# An antibody Fv against a Chitinophaga poly(3-hydroxyalkanoate) depolymerase

The target, possibly a single domain of the depolymerase, is: MIRELPVIKCLVFMTTTEIFRLLVINLSEIIPYAGDKEIDRSDMLSPLGADSIGRAILIEKTLEDLHLNVPRPEFHSATNLGELADLFYERYTATHTITVT

The starting Fv is: VH: EVQLVESGGGVVQPGRSLRLSCAASEFTFSDYQMHWVRQAPGKGLEWVALIFATGKNQYYADSVKGRFTISRDNSKNTLYLQMNSLRAEDTAVYYCARDLEIEGTYKITMDVWGQGTTVTVSS VL: EIVMTQSPAFMSATPGDKVNISCKASQDISSAVNWYQQKPGEAAIFIIQEATNRLPGISPRFSGSGYGTDFTLTINNIESEDAAYYFCLQNLLLPLTFGGGTKVEIK

Modelled complex:
Amino acid sequence: MIRELPVIKCLVFMTTTEIFRLLVINLSEIIPYAGDKEIDRSDMLSPLGADSIGRAILIEKTLEDLHLNVPRPEFHSATNLGELADLFYERYTATHTITVT
Amino acid sequence: EVQLVESGGGVVQPGRSLRLSCAASEFTFSDYQMHWVRQAPGKGLEWVALIFATGKNQYYADSVKGRFTISRDNSKNTLYLQMNSLRAEDTAVYYCARDLEIEGTYKITMDVWGQGTTVTVSS
Amino acid sequence: EIVMTQSPAFMSATPGDKVNISCKASQDISSAVNWYQQKPGEAAIFIIQEATNRLPGISPRFSGSGYGTDFTLTINNIESEDAAYYFCLQNLLLPLTFGGGTKVEIK
């Protein structure tokens, strides 16, 4: 009798839309008035009230939520929330494509 | 067609626990965030909890924080609500709802709801 | 949290009437309002998305309007099958919050 070898399944990935939603939730907790109006992917953090400290806290909180061990400077190139979400998605999927077989 | 079926409701005394289940069919359950919403007798709807598709992120209404736990088993296409330390004010019909993600926005859209399961907490 | 104030709580209508149901948000929520229909003992049915967008399969007798804080669900040429509870939901911020509901009866 031949038994199938166990297969370690890849984790289900969060989508860029889920990550954008996560970013907005975290931003609203850090800067409550930022969520007082609708937020678009094109919105920049500074006009929403996030200074350099607020941006760092947002990035760190989101790294924790995604269980990512990635240095914060890798997110410096994002100019808006949409680009930030895309960078998180890229690093998230890169980290989770390495699975034990 | 997309279906959500809640179960596990019943009559319990205050301080007891219940676990609700929501069986999902006819869609890829693991792709969707999910909610619990409740409606007390003669009252409006109250959002209870949200869980992300991977199951790793959960959010709760203040009225249930620390007492209720939302969870999911994507291999069984099933959403759960563990309700501990139940109170009379938790008496309600409990609905599960699918969250339809819309690309480009963070806003929540609960597009498909179950028929509900009734929880009664009374001494 | 965002409070949704819905009125009236109850109304009675005659077939053919035009019915308006109001929801008012405690803050500017742009168009972030969804409308639902719920018949007794049944699941809620999603009818209007983002204040104005009627879902596929929903009768064109239903329409939504409003922006900012004041929103209206309108039922034109109301029919006996429209007897139900109607709710608005703000979907801008957690916690999600609902209007108190409007029971519509048809004479």

The site combines a helix bearing T17, E18, F20, R21, L22, V24 and I25 with loops at V12–T15 and G35–I39, and with D65 nearby. Initially, VH Q33, D99, Y106, K107 and I108 gather around the target's R21, while VL mainly meets the G35–I39 loop. Residues without a VH or VL label belong to the target, and numbering is sequential along each chain.

All structures and effects on binding here are computed estimates, not measurements. Each variant is made from and compared with the incumbent, the best design so far.

## VH A53P/K107R

VH A53P/K107R gives a large predicted loss. In the starting design, the backbone of VH A53 hydrogen-bonds to E18, and VH K107 forms a salt bridge with E38. Proline lacks an amide hydrogen and could disrupt the former bond, but the variant has no reliable pose in which to check this.

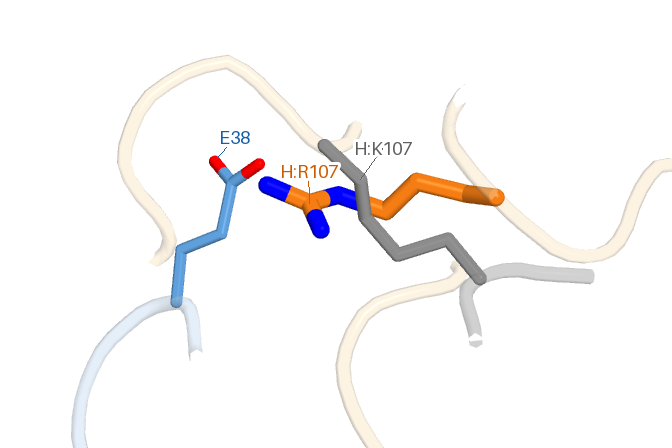
VH K107R near target E38, overlaid on the earlier pose, with the old side chain gray, the new one orange and target residues blue. These views use one predicted model apiece and draw its polar contacts as dashes; the text counts only contacts that most of the models share.

## VH N57T and VL Q27V/S30P

VH N57T with VL Q27V/S30P is predicted to be very harmful, leaving the placement of the Fv uncertain. Valine cannot reproduce a side-chain hydrogen bond from VL Q27 to the D36 backbone, and proline may constrain CDR-L1. VH N57 and VL S30 only graze the target beforehand.

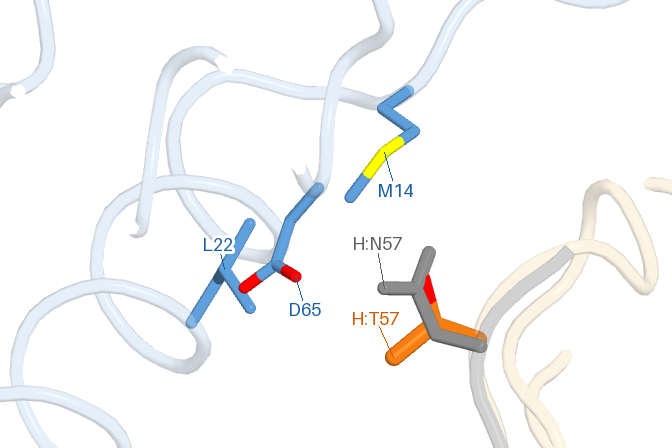
VH N57T overlaid on the earlier pose, near target M14, L22 and D65.

## VH T54D/I108Y

A large predicted loss follows VH T54D/I108Y, and no dependable pose emerges. VH T54 lies at the edge of the nonpolar V12–M14 stretch, plausibly a poor place for a carboxylate. VH I108 rests against R21, and the effect of tyrosine there cannot be separated from that of the aspartate.

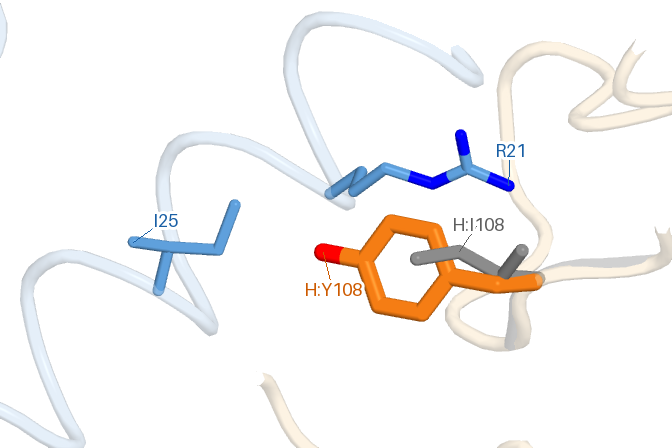
VH I108Y overlaid on the earlier pose, near target R21 and I25.

## VH F52L/N57D and VL L94P

Combining VH F52L/N57D with VL L94P is predicted to be strongly harmful. The incumbent sets VH F52 against M14, R21 and L22, and VL L94 against I25. Both replacements shrink these nonpolar surfaces, while VH D57 would bring negative charge toward D65. Without a credible model of the complex, these explanations remain conjecture.

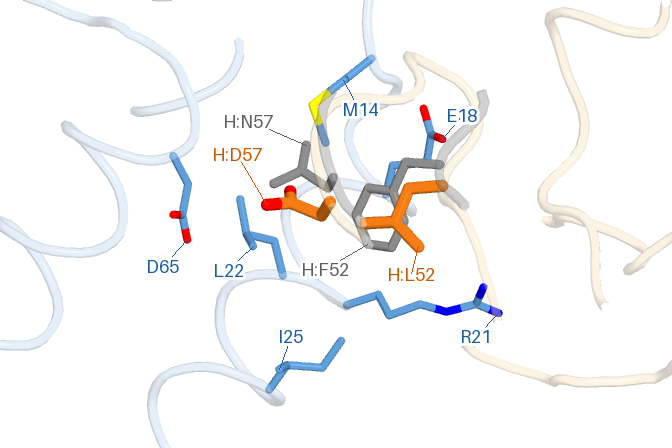
VH F52L/N57D overlaid on the earlier pose, with target M14, E18, R21, L22, I25 and D65.

## VH F52Y/N57S and VL L93V

For VH F52Y/N57S with VL L93V, the result is a large predicted loss and an unresolved pose. Tyrosine keeps the ring of VH F52 but adds a hydroxyl in partly nonpolar surroundings. Valine shortens VL L93, which lies against G35. These conservative changes offer no obvious reason for so large an effect.

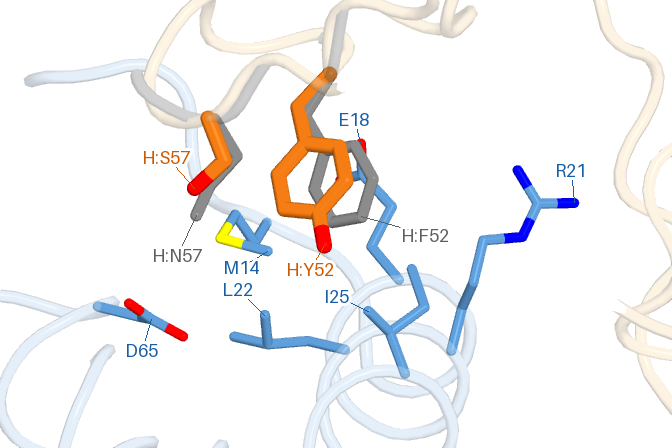
VH F52Y/N57S overlaid on the earlier pose, with target M14, E18, R21, L22, I25 and D65.

## VH T105S/I108W and VL S30G

VH T105S/I108W with VL S30G yields a predicted gain and becomes the incumbent. Where VH I108 packs only against R21, tryptophan also reaches I25, although VH F52 loses its contact with R21. VH S105 brushes T17 and F20 as threonine did, and VL G30 gives up a marginal contact with E38. The broad indole bridging neighboring helical turns is a plausible contributor, but it is not tested alone.

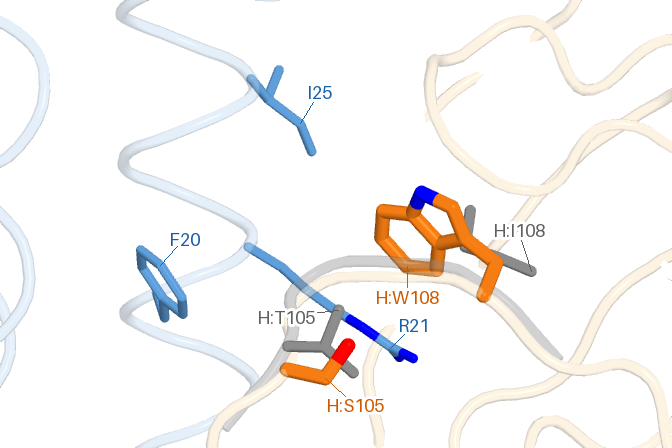
VH I108W and T105S with target F20, R21 and I25.

## VH T54R/D99F/E101L

The triple replacement VH T54R/D99F/E101L brings a large predicted loss, with no trustworthy pose. It removes the carboxylates through which VH D99 pairs with R21 and VH E101 hydrogen-bonds to T15. It also puts a long, charged side chain beside V12–M14. Any relief of repulsion between VH E101 and E18 appears insufficient to compensate.

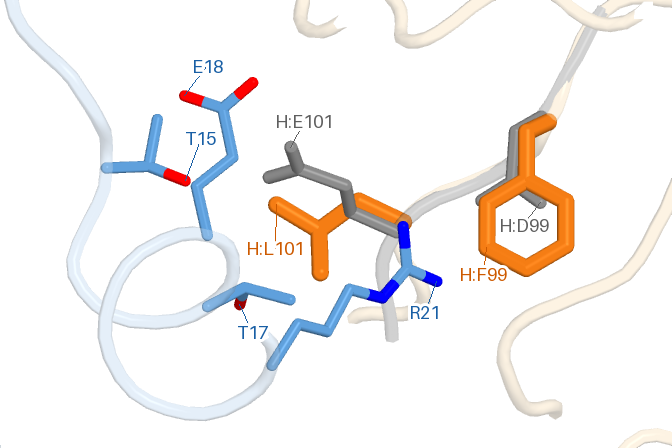
VH E101L/D99F overlaid on the earlier pose, with target T15, T17, E18 and R21.

## VH A53V and VL D28Y

VH A53V with VL D28Y is predicted to be helpful, and both are carried forward. VH V53 keeps the backbone hydrogen bond to E18 and adds packing against V12 and E18. VL Y28 lies against D36 and K37, which aspartate scarcely reaches. Both may fill underused space, and tyrosine also removes a negative charge near D36.

Elsewhere, VH N57 gains a hydrogen bond to the D65 backbone and VL S31 bonds to E38. VL Q27 loses its bond to D36, and VH Y106 no longer packs against R21 or E38.

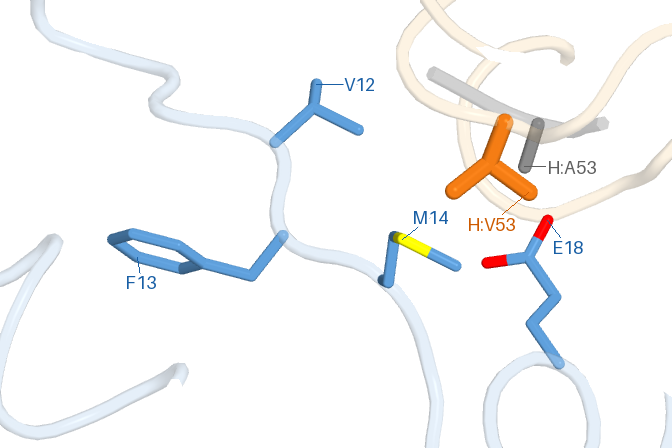
VH A53V with target V12, F13, M14 and E18.

## VH F52L and VL L92S

Pairing VH F52L with VL L92S produces a large predicted loss. In the incumbent, VH F52 covers M14 and E18, and VL L92 leans on E38. Smaller side chains may weaken packing on both sides of the site, although no convincing pose is available to confirm it.

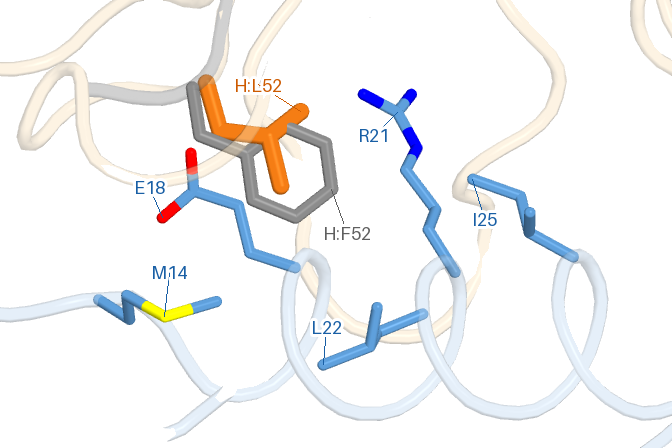
VH F52L overlaid on the earlier pose, with target M14, E18, R21, L22 and I25.

## VH N57K and VL Q27V/L92I

VH N57K with VL Q27V/L92I is predicted to be very harmful, and its binding geometry is undetermined. Lysine might seem suited to D65, but VH N57 bonds to that residue's backbone, where reach may matter more than charge. VL Q27 has no persistent contact at this stage, and isoleucine alters the branching of VL L92 beside E38.

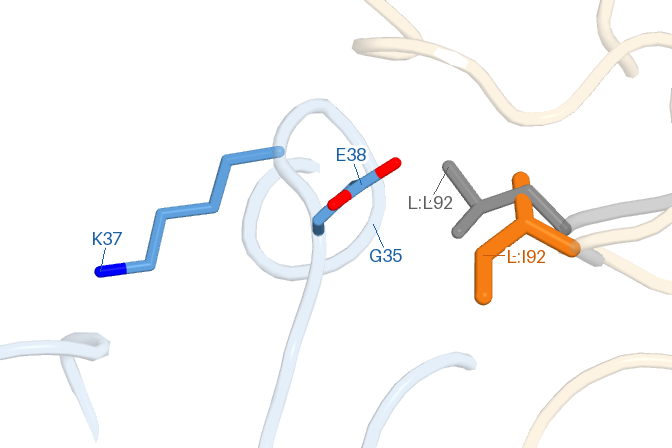
VL L92I overlaid on the earlier pose, with target G35, K37 and E38.

## VL G30K/A32Y/L94W

With VL G30K/A32Y/L94W comes a large predicted loss, and the Fv cannot be placed with confidence. VL G30 and A32 just skim E38, while VL L94 already meets I25. All the replacements add bulk, so crowding may outweigh any attraction between the lysine and E38.

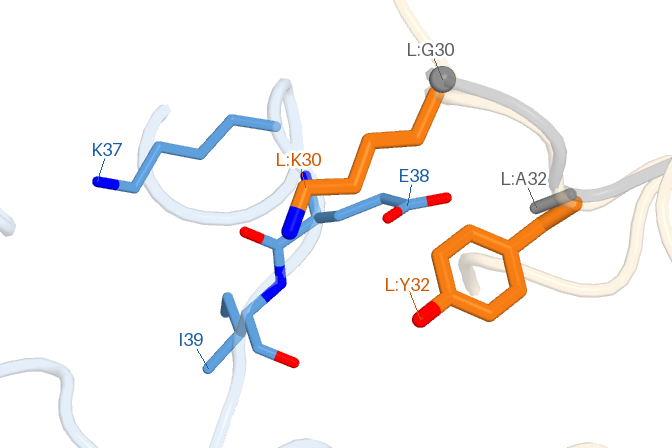
VL G30K/A32Y overlaid on the earlier pose, with target K37, E38 and I39.

## VH Q33E/K107R and VL S31I

VH Q33E/K107R with VL S31I gives a predicted gain and replaces the incumbent. VH Q33 hydrogen-bonds to E18 and R21, whereas glutamate forms a salt bridge with R21 at the price of like charge near E18. VH R107 retains the backbone bond to R21 but loses lysine's salt bridge with E38. VL I31 likewise keeps only its backbone bond to E38.

VH Y106 regains packing on R21 and loses a hydrogen bond to the I39 backbone. VL L92 loosens from E38, and an unfavorable approach of VL E50 to E38 disappears. Better charge pairing at R21 may offset the lost contacts. Since VH K107R is accommodated here, suspicion for the first variant's loss shifts toward its proline.

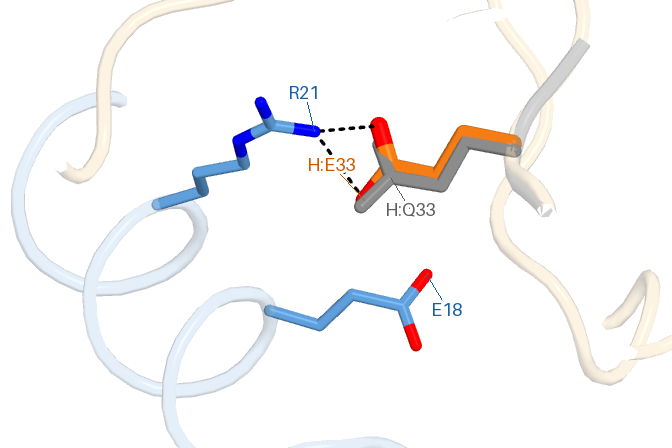
VH Q33E with target E18 and R21.

## VH N57L and VL Y28D

VH N57L with VL Y28D results in a predicted loss. VH L57 trades the hydrogen bond to the D65 backbone for packing on M14 and L22, while VL D28 forfeits tyrosine's contacts with D36 and K37. The pose shifts: VH T54 engages E18, but VH E33 withdraws from it and VH V53 leaves V12. The new contacts apparently do not repay those surrendered.

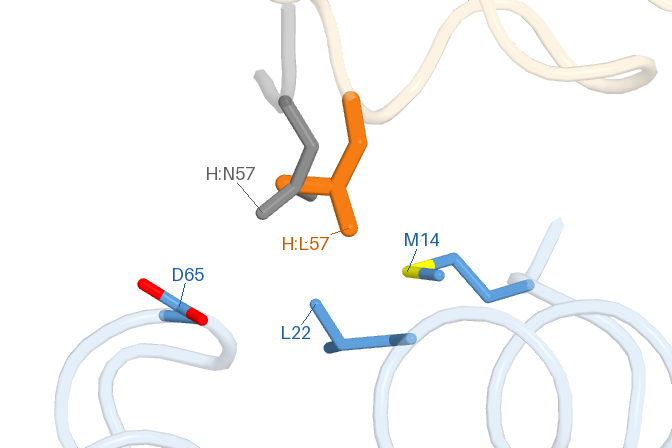
VH N57L with target M14, L22 and D65.

## VH D31S/V53P

The pair VH D31S/V53P is predicted to be harmful. Neither residue at VH 31 makes a lasting contact. VH P53 still touches E18 but loses valine's backbone hydrogen bond and its packing on V12, which makes proline the likelier cause. VH F52 picks up L22, and VL Q27 loses a bond to the G35 backbone.

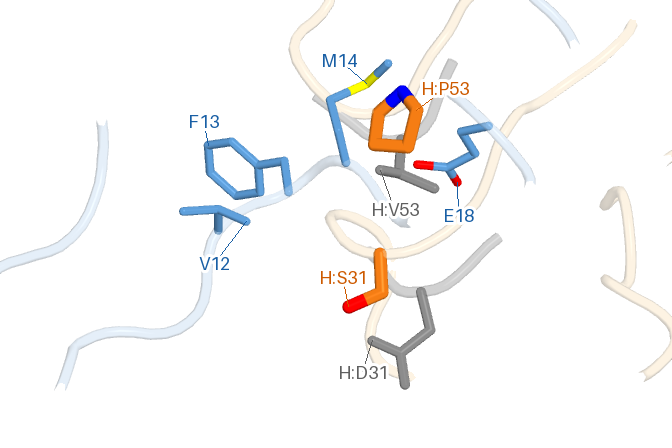
VH V53P/D31S with target V12, F13, M14 and E18.

## VH D31S/G104Y and VL Y28D

A large predicted loss accompanies VH D31S/G104Y with VL Y28D. Tyrosine's packing on D36 and K37 dwindles to a glancing contact between VL D28 and K37. VH N57 loses its bond to D65, while VH E101 moves away from E18. Neither VH replacement steadily touches the target, so contacts do not fully explain the size of the loss, though CDR-H3 may need glycine's flexibility.

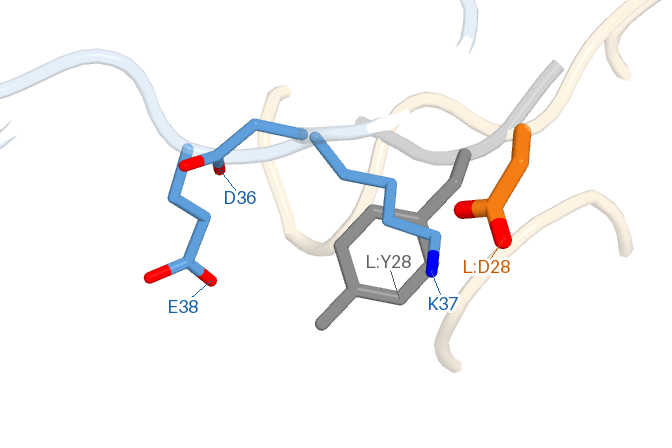
VL Y28D with target D36, K37 and E38.

## VH N57L and VL L92I

VH N57L with VL L92I leads to a predicted loss. VL I92 settles against G35, where leucine makes only light contact. VH L57 again exchanges the D65 hydrogen bond for M14 and L22, and the pose again shifts, drawing VH T54 to E18 and VH V53 off V12. This recurrence with a different partner replacement suggests that VH N57 helps fix the orientation of CDR-H2.

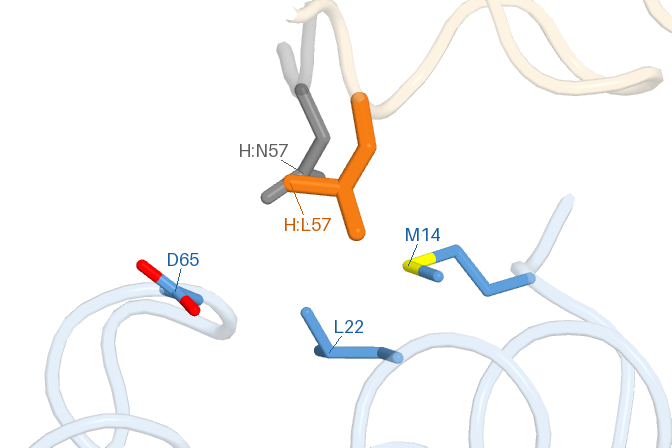
VH N57L with target M14, L22 and D65.

## The resulting design and the target's preferences

The best design carries VH Q33E/A53V/T105S/K107R/I108W and VL D28Y/S30G/S31I. It shows a large predicted gain over the start, with moderate confidence in the modelled interface.

Its sequence is: VH: EVQLVESGGGVVQPGRSLRLSCAASEFTFSDYEMHWVRQAPGKGLEWVALIFVTGKNQYYADSVKGRFTISRDNSKNTLYLQMNSLRAEDTAVYYCARDLEIEGSYRWTMDVWGQGTTVTVSS VL: EIVMTQSPAFMSATPGDKVNISCKASQYIGIAVNWYQQKPGEAAIFIIQEATNRLPGISPRFSGSGYGTDFTLTINNIESEDAAYYFCLQNLLLPLTFGGGTKVEIK

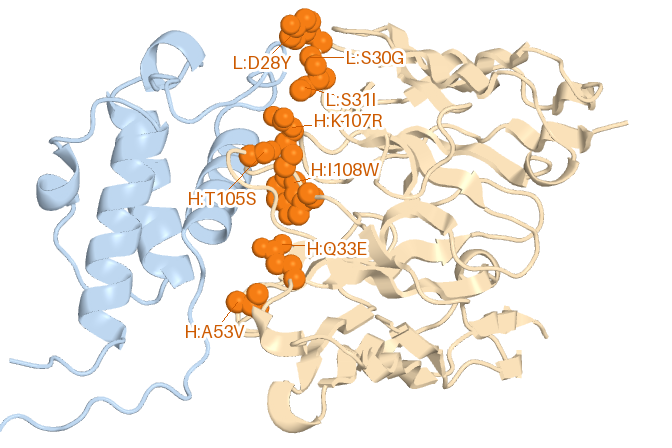
The whole final complex, with the target pale blue, the binder pale orange and side chains that differ from the start as orange spheres.

Because the replacements come in groups, preferences at single positions remain inferences. The predictions favor an interface centered on R21, with carboxylates at VH 33 and 99 to pair with its charge and aromatic rings at VH 106 and 108 to cover the helix. VH Y59 and VL L94 complete the packing on I25.

Along V12–T15 and E18, they favor phenylalanine at VH 52, a compact nonpolar residue with a free backbone NH at VH 53, threonine at VH 54 and a hydrogen-bonding glutamate at VH 101. Asparagine at VH 57 suits the D65 backbone. The G35–I39 loop is best met by tyrosine at VL 28 and by hydrogen bonds from VL Q27 and the backbone of VL 31, while a salt bridge to E38 appears dispensable.

The predictions argue against proline at VH 53, charge at VH 54, substitution of VH F52 or N57, aspartate at VL 28, simultaneous added bulk at VL 30, 32 and 94, and replacing the CDR-H3 carboxylates at VH 99 and 101 with hydrophobic side chains.